The target is the Bacteriophage CI repressor C-terminal domain-containing protein from Aliivibrio.

Target sequence: MLLSWSRCRRGLKTVTKSKYSLGIGEAFPESEESQVANATSIGSFRLRSGTLEETNSFVLDKSISEELETENLILVKEDTQRLLVDKESTHATSGKYLIDMDGSFSINELQRLPGKKLAISFNGSTINVEEDDIKVVGRVAMVMGKE

Starting minibinder: SEIEDVLRAFFSNFIRDPSSTRFHAERVEGPEGPVYRTYAERVVRRGGRPRYRRTFLLQMDEEEFEEILEEYRRARQ

Predicted complex (target, then binder):
Amino acid sequence: MLLSWSRCRRGLKTVTKSKYSLGIGEAFPESEESQVANATSIGSFRLRSGTLEETNSFVLDKSISEELETENLILVKEDTQRLLVDKESTHATSGKYLIDMDGSFSINELQRLPGKKLAISFNGSTINVEEDDIKVVGRVAMVMGKE
Amino acid sequence: SEIEDVLRAFFSNFIRDPSSTRFHAERVEGPEGPVYRTYAERVVRRGGRPRYRRTFLLQMDEEEFEEILEEYRRARQ
């Protein structure tokens, strides 16, 4: 948590994968309707063969968006994983990102290189591209489900 | 229960200390059909008495919940 503060202040948001702390919620013997009323609906998509197909929305507890310090999350389903993607984090530095390469979407590890270049890891190899040749849609902030 | 085991596996990379956490799902009729609400539950001590804190995590439709359940079952055998 403290490290995420310093990263945000540097103008390059590097969202390190963090685990949601259950100690933040209040202890109530509560109606589930009141907890859901504090929730946020987010768009959901299935990523298959480079295509994002919109699916029914998910509803998240609002504290998840607050923990990730973003108002713009989507859920991306790839195989057995469900990934929360932060669309406010579009300047890639290091980490896993949803990217758009000429209309073909994929989730890849990226590493920023000197000269406004990005290293993209996939298929056991790395390709270097000019950063302007791809669109970074957002950073993968959290993952649910099995690999 | 199987549902709790499914949810623990699903949230294992998301929740701190999933092995010490209880998980629940609730099926609720919604305007576009049934939905499943998932929760984490912890025991907290207040005034020396155990109290249970249930925290909503996320809600999904029936199709999505069944998909997650089947993925879990397939992975086990």

All structures and binding effects described here come from computation, not measurement.

## Round 1

The binder received p.Glu26Arg/p.Arg37Ala/p.Gln59His. Glu26 had no steady contact, Arg37 rested against target Val36, and Gln59 lay against target Val59, sharing a backbone hydrogen bond with it. Predicted binding was greatly reduced, and the variant could not be placed reliably on the target. No single edit could be blamed, and the starting design remained the parent sequence.

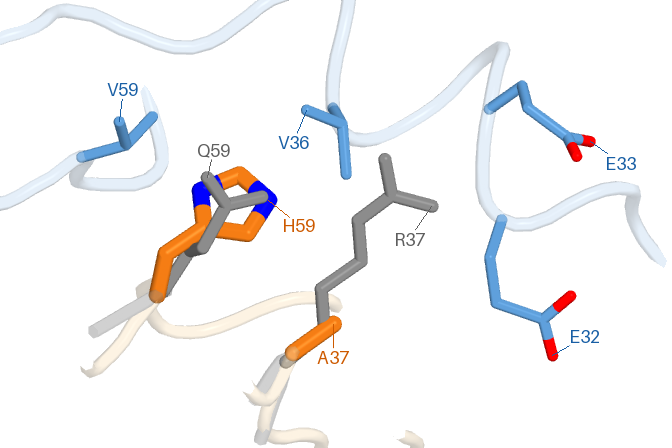
Edits p.Gln59His/p.Arg37Ala, overlaid on the earlier pose near target Val36 and Val59, with old side chains gray, new ones orange and target residues blue. Throughout, dashed lines are the polar contacts of just the one model drawn; some don't hold up in repeat predictions, and the text doesn't count them.

## Round 2

Next came p.Arg16Gln/p.Asp61Phe/p.Glu64Tyr. Arg16 made a backbone hydrogen bond with target Tyr20, Asp61 hydrogen-bonded to target Asn56, and Glu64 touched target Phe58 and formed a salt bridge with target Lys77. The variant ranked far lower, with no dependable binding mode. Replacing two acids with bulky aromatics may have cost important polar interactions.

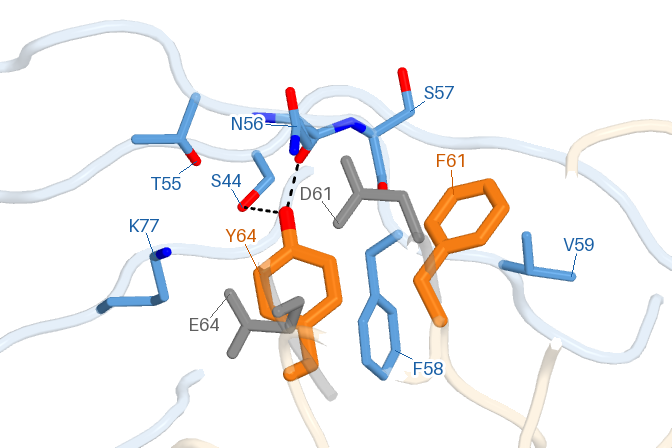
Edits p.Glu64Tyr/p.Asp61Phe beside target Asn56, Phe58 and Lys77.

## Round 3

In p.Glu26Ile/p.Phe56Met/p.Leu57Asn, Glu26 lacked a steady partner, whereas Phe56 touched target Val36, Ala39, Val59, Leu60 and Asp61. Leu57 lay against target Tyr20 and paired backbones with target Asp61. The predicted effect was strongly negative, and no credible complex emerged. Losing an aromatic ring and a leucine together plausibly stripped hydrophobic packing from the binder's third strand.

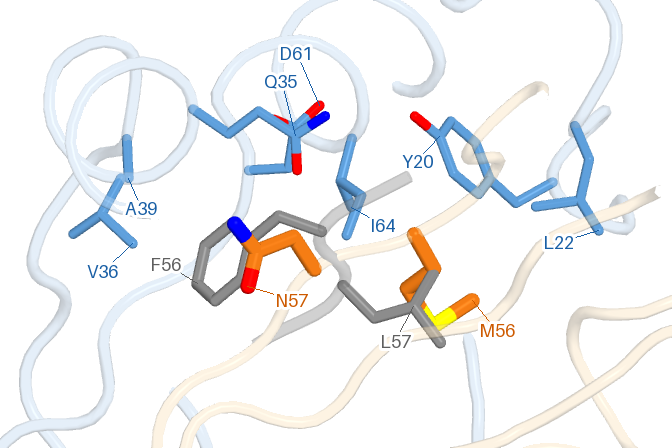
Edits p.Phe56Met/p.Leu57Asn overlaid near target Tyr20, Val36, Ala39 and Asp61.

## Round 4

The single edit p.Gln59Leu changed the residue paired with target Val59. The variant was expected to be a much weaker binder, and its position on the target was unresolved. Leucine can make the same backbone bond, so its branched shape or lack of polarity may have been the difficulty.

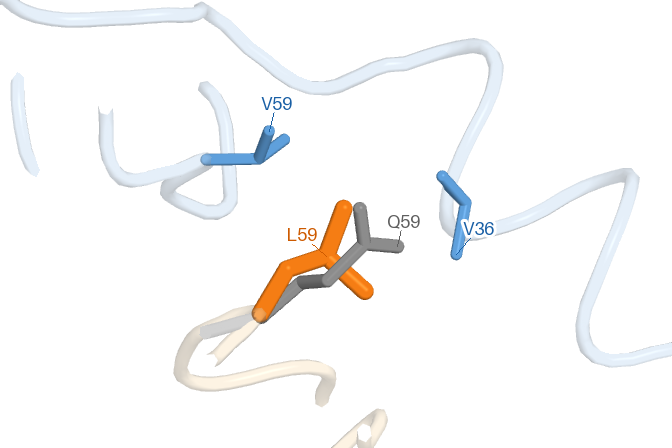
Edit p.Gln59Leu overlaid near target Val36 and Val59.

## Round 5

This round combined p.Thr55Asn/p.Leu58Val. Thr55 only grazed target Tyr20 and Leu22, while Leu58 pressed on target Leu60 and Met144. Predicted binding was improved, and the variant became the parent sequence.

Asn55 settled against target Leu22, and Val58 kept target Leu60 while exchanging target Met144 for Phe58. Binder Phe56 lost target Val59, and binder Met60 lost target Phe58. Valine's preference for strands may have helped, although neither edit was tested alone.

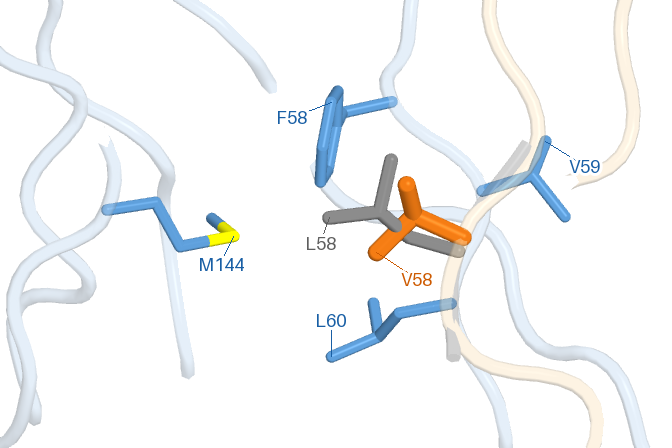
Edit p.Leu58Val among target Phe58, Leu60 and Met144.

## Round 6

The edits were p.Tyr39Asn/p.Arg51Asn/p.Asn55Leu. Tyr39 brushed target Gln35, Arg51 formed a salt bridge with target Glu30, and Asn55 touched target Leu22. The design ranked far below the parent sequence and had no trustworthy pose. Removing the charge pair could have contributed, as could either other edit.

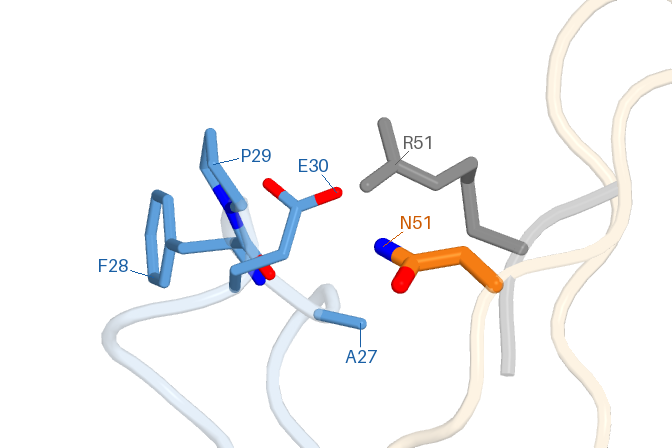
Edit p.Arg51Asn overlaid near target Phe28, Pro29 and Glu30.

## Round 7

Here p.Gln59Leu was tried in the updated parent sequence, where Gln59 still paired with target Val59. Predicted binding was sharply reduced, again without a reliable complex. The repeat suggested that leucine suited this position poorly in either background.

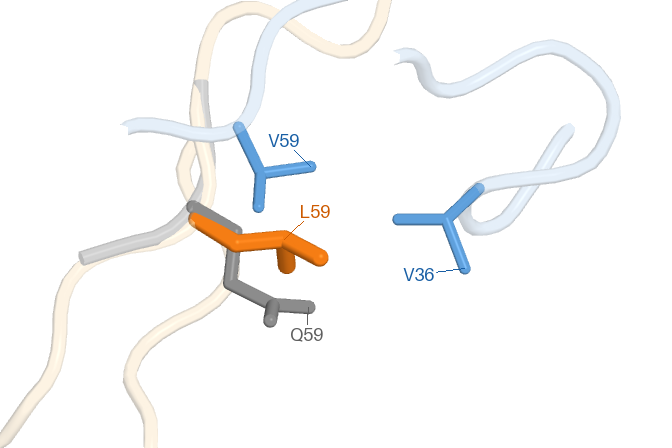
Edit p.Gln59Leu overlaid beside target Val36 and Val59.

## Round 8

On its own, p.Tyr39Ala removed a ring that scarcely reached target Gln35. The predicted effect was large and negative, with no convincing placement on the target. So faint a contact did not explain this; the tyrosine may instead have supported the binder's own fold.

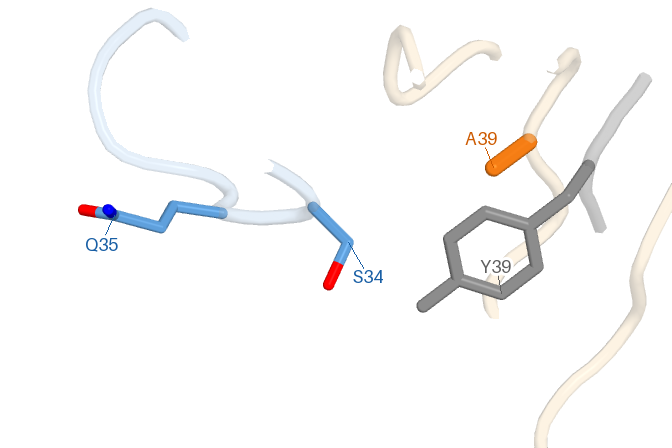
Edit p.Tyr39Ala near target Ser34 and Gln35.

## Round 9

The edit p.Glu64Asp shortened an acid that formed salt bridges with target Lys77 and Arg82. The variant was expected to be a stronger binder and was carried forward as the parent sequence.

Asp64 kept both bridges, and binder Phe56 regained target Val59. Binder Asp61 lost its hydrogen bond to target Asn56, and binder Glu71 its bridge to target Arg82. The contacts offered no clear explanation, though a shorter acid may give up less flexibility on binding.

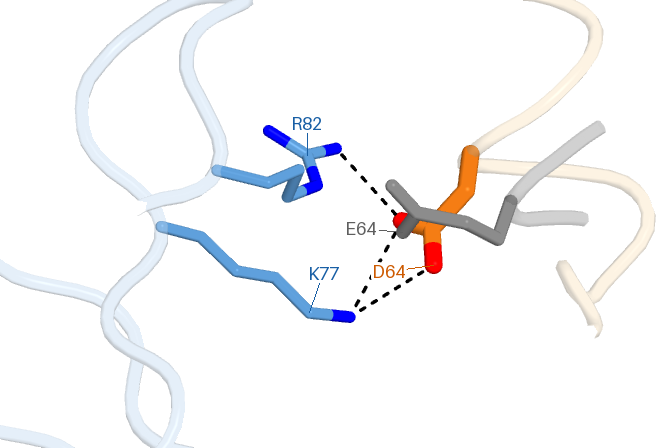
Edit p.Glu64Asp with target Lys77 and Arg82.

## Round 10

Before p.Phe11Tyr/p.Ile15Val/p.Ser20Arg, Phe11 touched target Met144, Ile15 touched target Tyr20 and Leu22, and Ser20 had no steady partner. This combination ranked much lower.

The binder shifted. Tyr11 still met target Met144, but neither Val15 nor Arg20 held a contact, and binder Phe14 and Arg16 lost their backbone bonds to target Tyr20. Valine may have been too short to secure this loop.

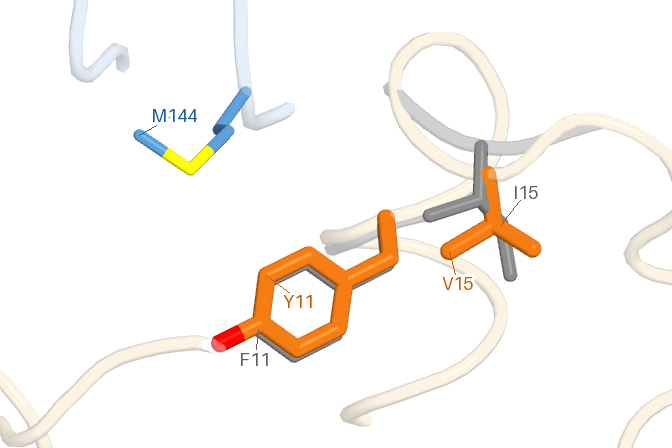
Edits p.Ile15Val/p.Phe11Tyr with target Met144, the old binder superimposed.

## Round 11

The next set was p.Asn13Ile/p.Phe14Tyr/p.Ile68His. Asn13 skimmed target Lys19, Val143, Gly145 and Glu147, and Ile68 skimmed target Thr80. Phe14 sat among target Tyr20, Ile64, Met142 and Met144, also bonding to the Tyr20 backbone. Predicted binding was greatly reduced.

In a displaced pose, Ile13 touched target Val143 and Glu147, while His68 met target Arg82 and bonded to the target Thr80 backbone. Tyr14 hydrogen-bonded to target Glu67 but kept only Met142 of its former partners. Its hydroxyl may have suited that hydrophobic patch poorly.

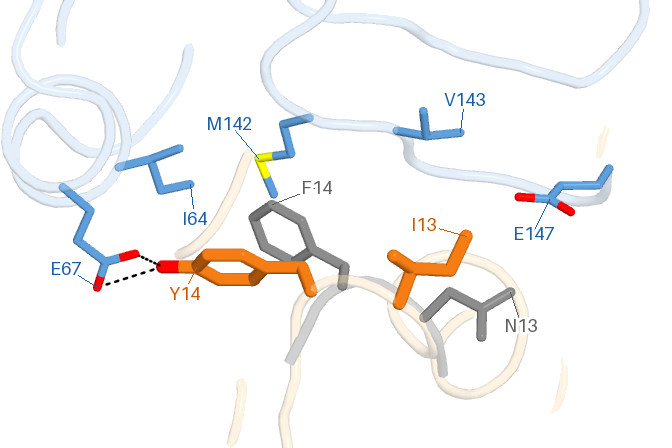
Edits p.Phe14Tyr/p.Asn13Ile with target Ile64, Glu67, Met142, Val143 and Glu147, the old binder superimposed.

## Round 12

With p.Phe10Met/p.Tyr52Gly/p.Arg54Ala, the best-connected residue edited was Phe10, which touched target Arg82, Met144 and Gly145. Tyr52 had no steady contact, and Arg54 grazed target Glu32, Glu33 and Gln35. A far weaker binder was predicted.

Met10 kept target Met144 and a backbone bond to target Gly145 but lost target Arg82. The pose moved, pulling binder Phe14 and Ile15 off target Tyr20. Losing the Phe10 ring, or loosening a strand with glycine, could have been responsible.

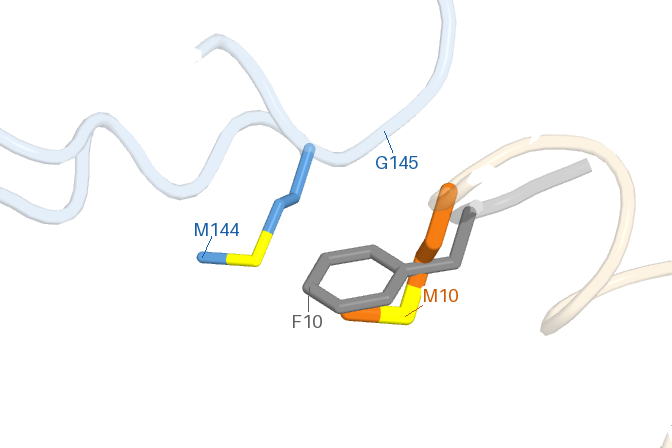
Edit p.Phe10Met with target Met144 and Gly145, the old binder superimposed.

## Round 13

The pair p.Phe11Tyr/p.Ile15Val revisited the residues touching target Met144 and target Tyr20 and Leu22, respectively. The predicted effect was strongly negative. Tyr11 held its contact, Val15 had none, and the shifted binder lost its backbone bonds to target Tyr20. The Ser20 edit had therefore not been needed for the decline in round 10.

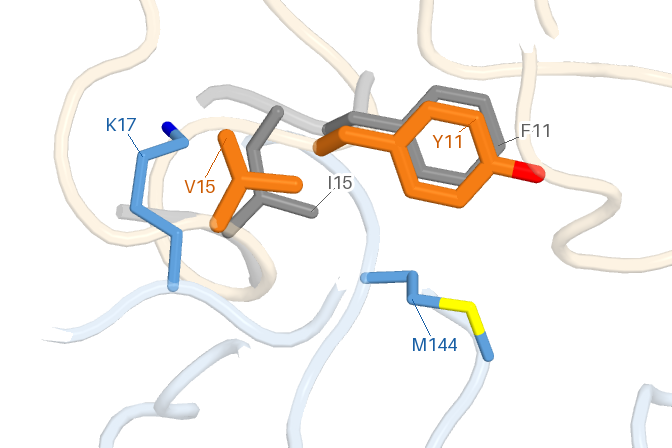
Edits p.Ile15Val/p.Phe11Tyr with target Lys17 and Met144, the old binder superimposed.

## Round 14

In p.Ile15Val/p.Met60Trp, Ile15 had rested on target Tyr20 and Leu22, while Met60 had no steady contact. The variant ranked far lower. Trp60 reached target Phe58, but the binder moved, Val15 made no lasting contact, and binder Phe14 left target Tyr20. Either the shorter loop residue or the bulkier strand residue might have caused this.

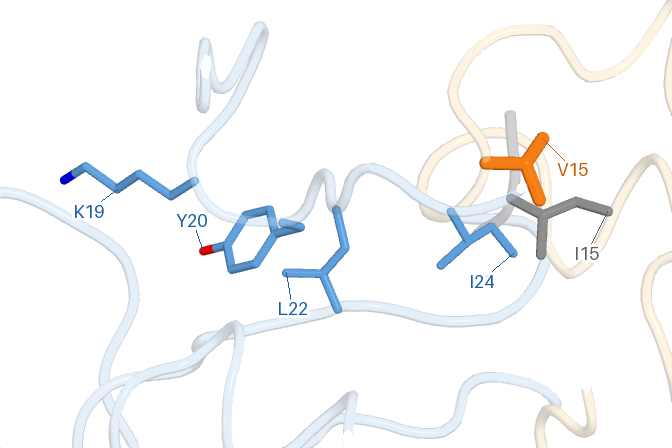
Edit p.Ile15Val near target Lys19, Tyr20 and Leu22.

## Round 15

Then p.Met60Trp was tested alone, replacing a methionine without a steady partner. Predicted binding was markedly reduced. Trp60 hardly touched target Phe58, and in the altered pose binder Phe14 lost target Met144 and its backbone bond to target Tyr20. The large ring apparently did not fit in this background, so round 14 could not be blamed on valine alone.

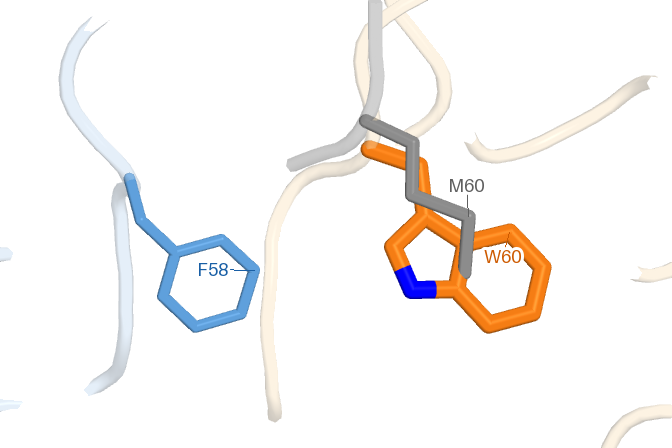
Edit p.Met60Trp beside target Phe58.

## Round 16

The edits p.Ile15Leu/p.Arg37Tyr/p.Gln59Met changed residues touching, in order, target Tyr20 and Leu22, target Val36, and target Val59. The design was expected to be a weaker binder.

All three replacements kept those contacts, but binder Tyr39 lost target Val36 and binder Leu57 lost target Tyr20, which may explain the decline. Unbranched methionine preserved the pairing with target Val59, perhaps because it resembles glutamine in shape.

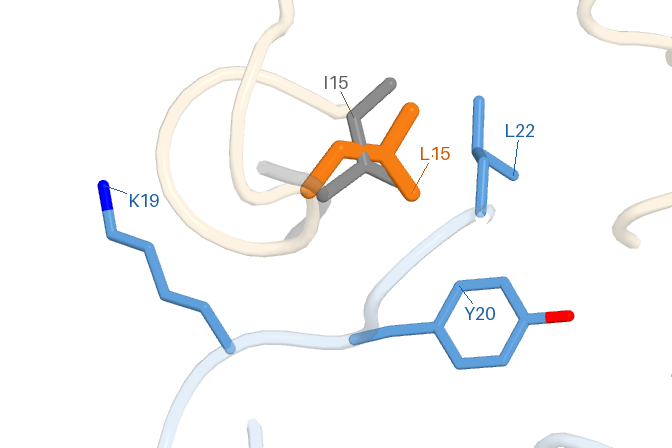
Edit p.Ile15Leu near target Lys19, Tyr20 and Leu22.

## Round 17

This round paired p.Phe10Met/p.Arg42Tyr. Phe10 lay against target Arg82, Met144 and Gly145, and Arg42 against target Leu22. The predicted effect was large and negative. Met10 retained only target Met144, Tyr42 found no steady partner, and binder Phe14 left target Tyr20 and Met144 as the pose changed. With round 12, this suggested that the Phe10 ring helped seat the first helix, although its edit was never isolated.

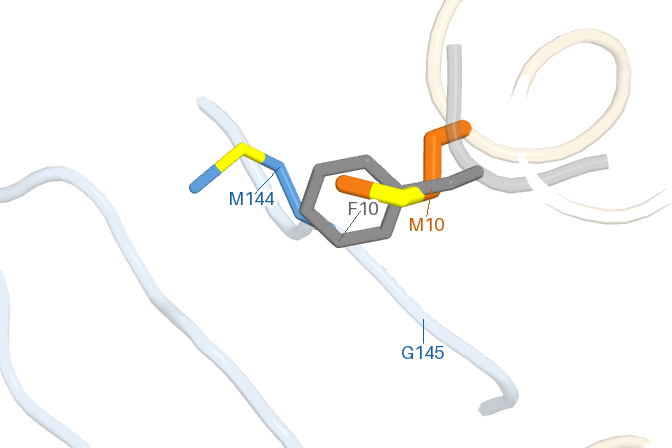
Edit p.Phe10Met beside target Met144 and Gly145, the old binder superimposed.

## Round 18

The combination was p.Phe11Tyr/p.Arg53Trp/p.Met60Trp. Phe11 touched target Met144, Arg53 brushed target Leu22, Pro29 and Gln35, and Met60 had no steady contact. The variant ranked higher and became the parent sequence.

Tyr11 kept target Met144, Trp53 grazed target Phe28, and Trp60 now nestled against target Phe58, Arg82 and Met144. Binder Tyr39 and Phe56 lost target Val36. Since tryptophan at position 60 had ranked far lower alone, its fit here probably depended on one or both accompanying edits.

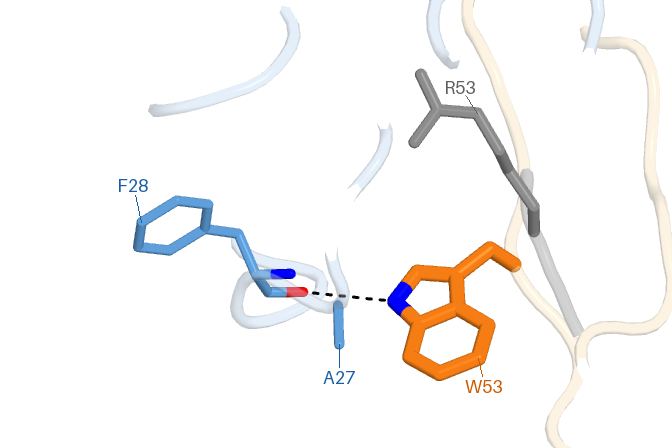
Edit p.Arg53Trp near target Ala27 and Phe28, the old binder superimposed.

## Round 19

In p.Arg16Ser/p.Arg42Leu, Arg16 had only skimmed target Lys19 and Tyr20, while Arg42 rested on target Leu22. Predicted binding was reduced, so the parent sequence stayed. Ser16 gained hydrogen bonds to target Ser21 and the target Tyr20 backbone, while Leu42 touched target Gly23 instead of Leu22. The new bonds may not have made up for that lost hydrophobic contact.

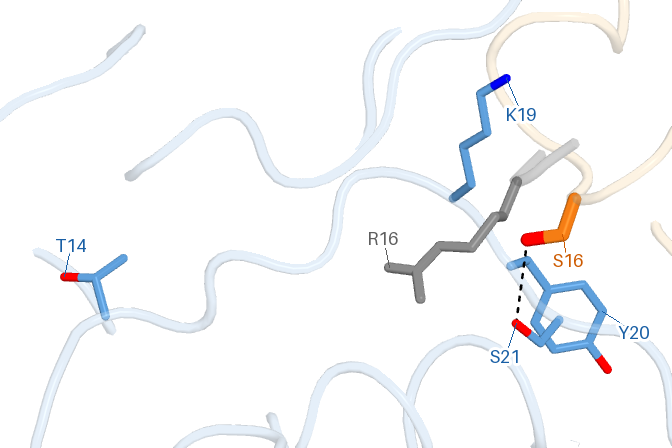
Edit p.Arg16Ser near target Lys19, Tyr20 and Ser21.

## What the predictions favor

The best design came from round 18 and carried p.Phe11Tyr/p.Arg53Trp/p.Thr55Asn/p.Leu58Val/p.Met60Trp/p.Glu64Asp. It ranked far higher than the start, with a confidently modelled interface.

Final sequence: SEIEDVLRAFYSNFIRDPSSTRFHAERVEGPEGPVYRTYAERVVRRGGRPRYWRNFLVQWDEEDFEEILEEYRRARQ

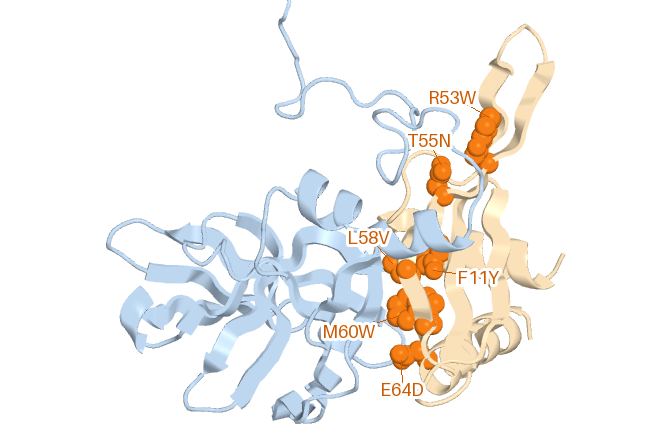
The whole final complex, with the target pale blue, the binder pale orange and side chains differing from the start as orange spheres.

The predictions favored a binder strand whose Leu57 and Gln59 paired backbones with target Asp61 and Val59. Alongside them, hydrophobic Phe56 and Val58 covered target Leu60 and its neighbors. Binder Trp60 reached target Phe58, Arg82 and Met144, but was favored only together with Tyr11 and Trp53.

They also favored aromatics at binder positions 10, 11 and 14 around target Met144, with Ile15 against target Tyr20 and Arg42 against target Leu22. Acids completed the interface: binder Asp64 paired with target Lys77 and Arg82, binder Glu67 with target Arg46 and Arg82, and binder Glu71 with target Lys146.

The clearest edits to avoid were p.Gln59Leu, p.Tyr39Ala and p.Met60Trp without its partners. The predictions also disfavored designs carrying Met10, Tyr14 or Val15 in the binder, although these appeared only alongside other edits.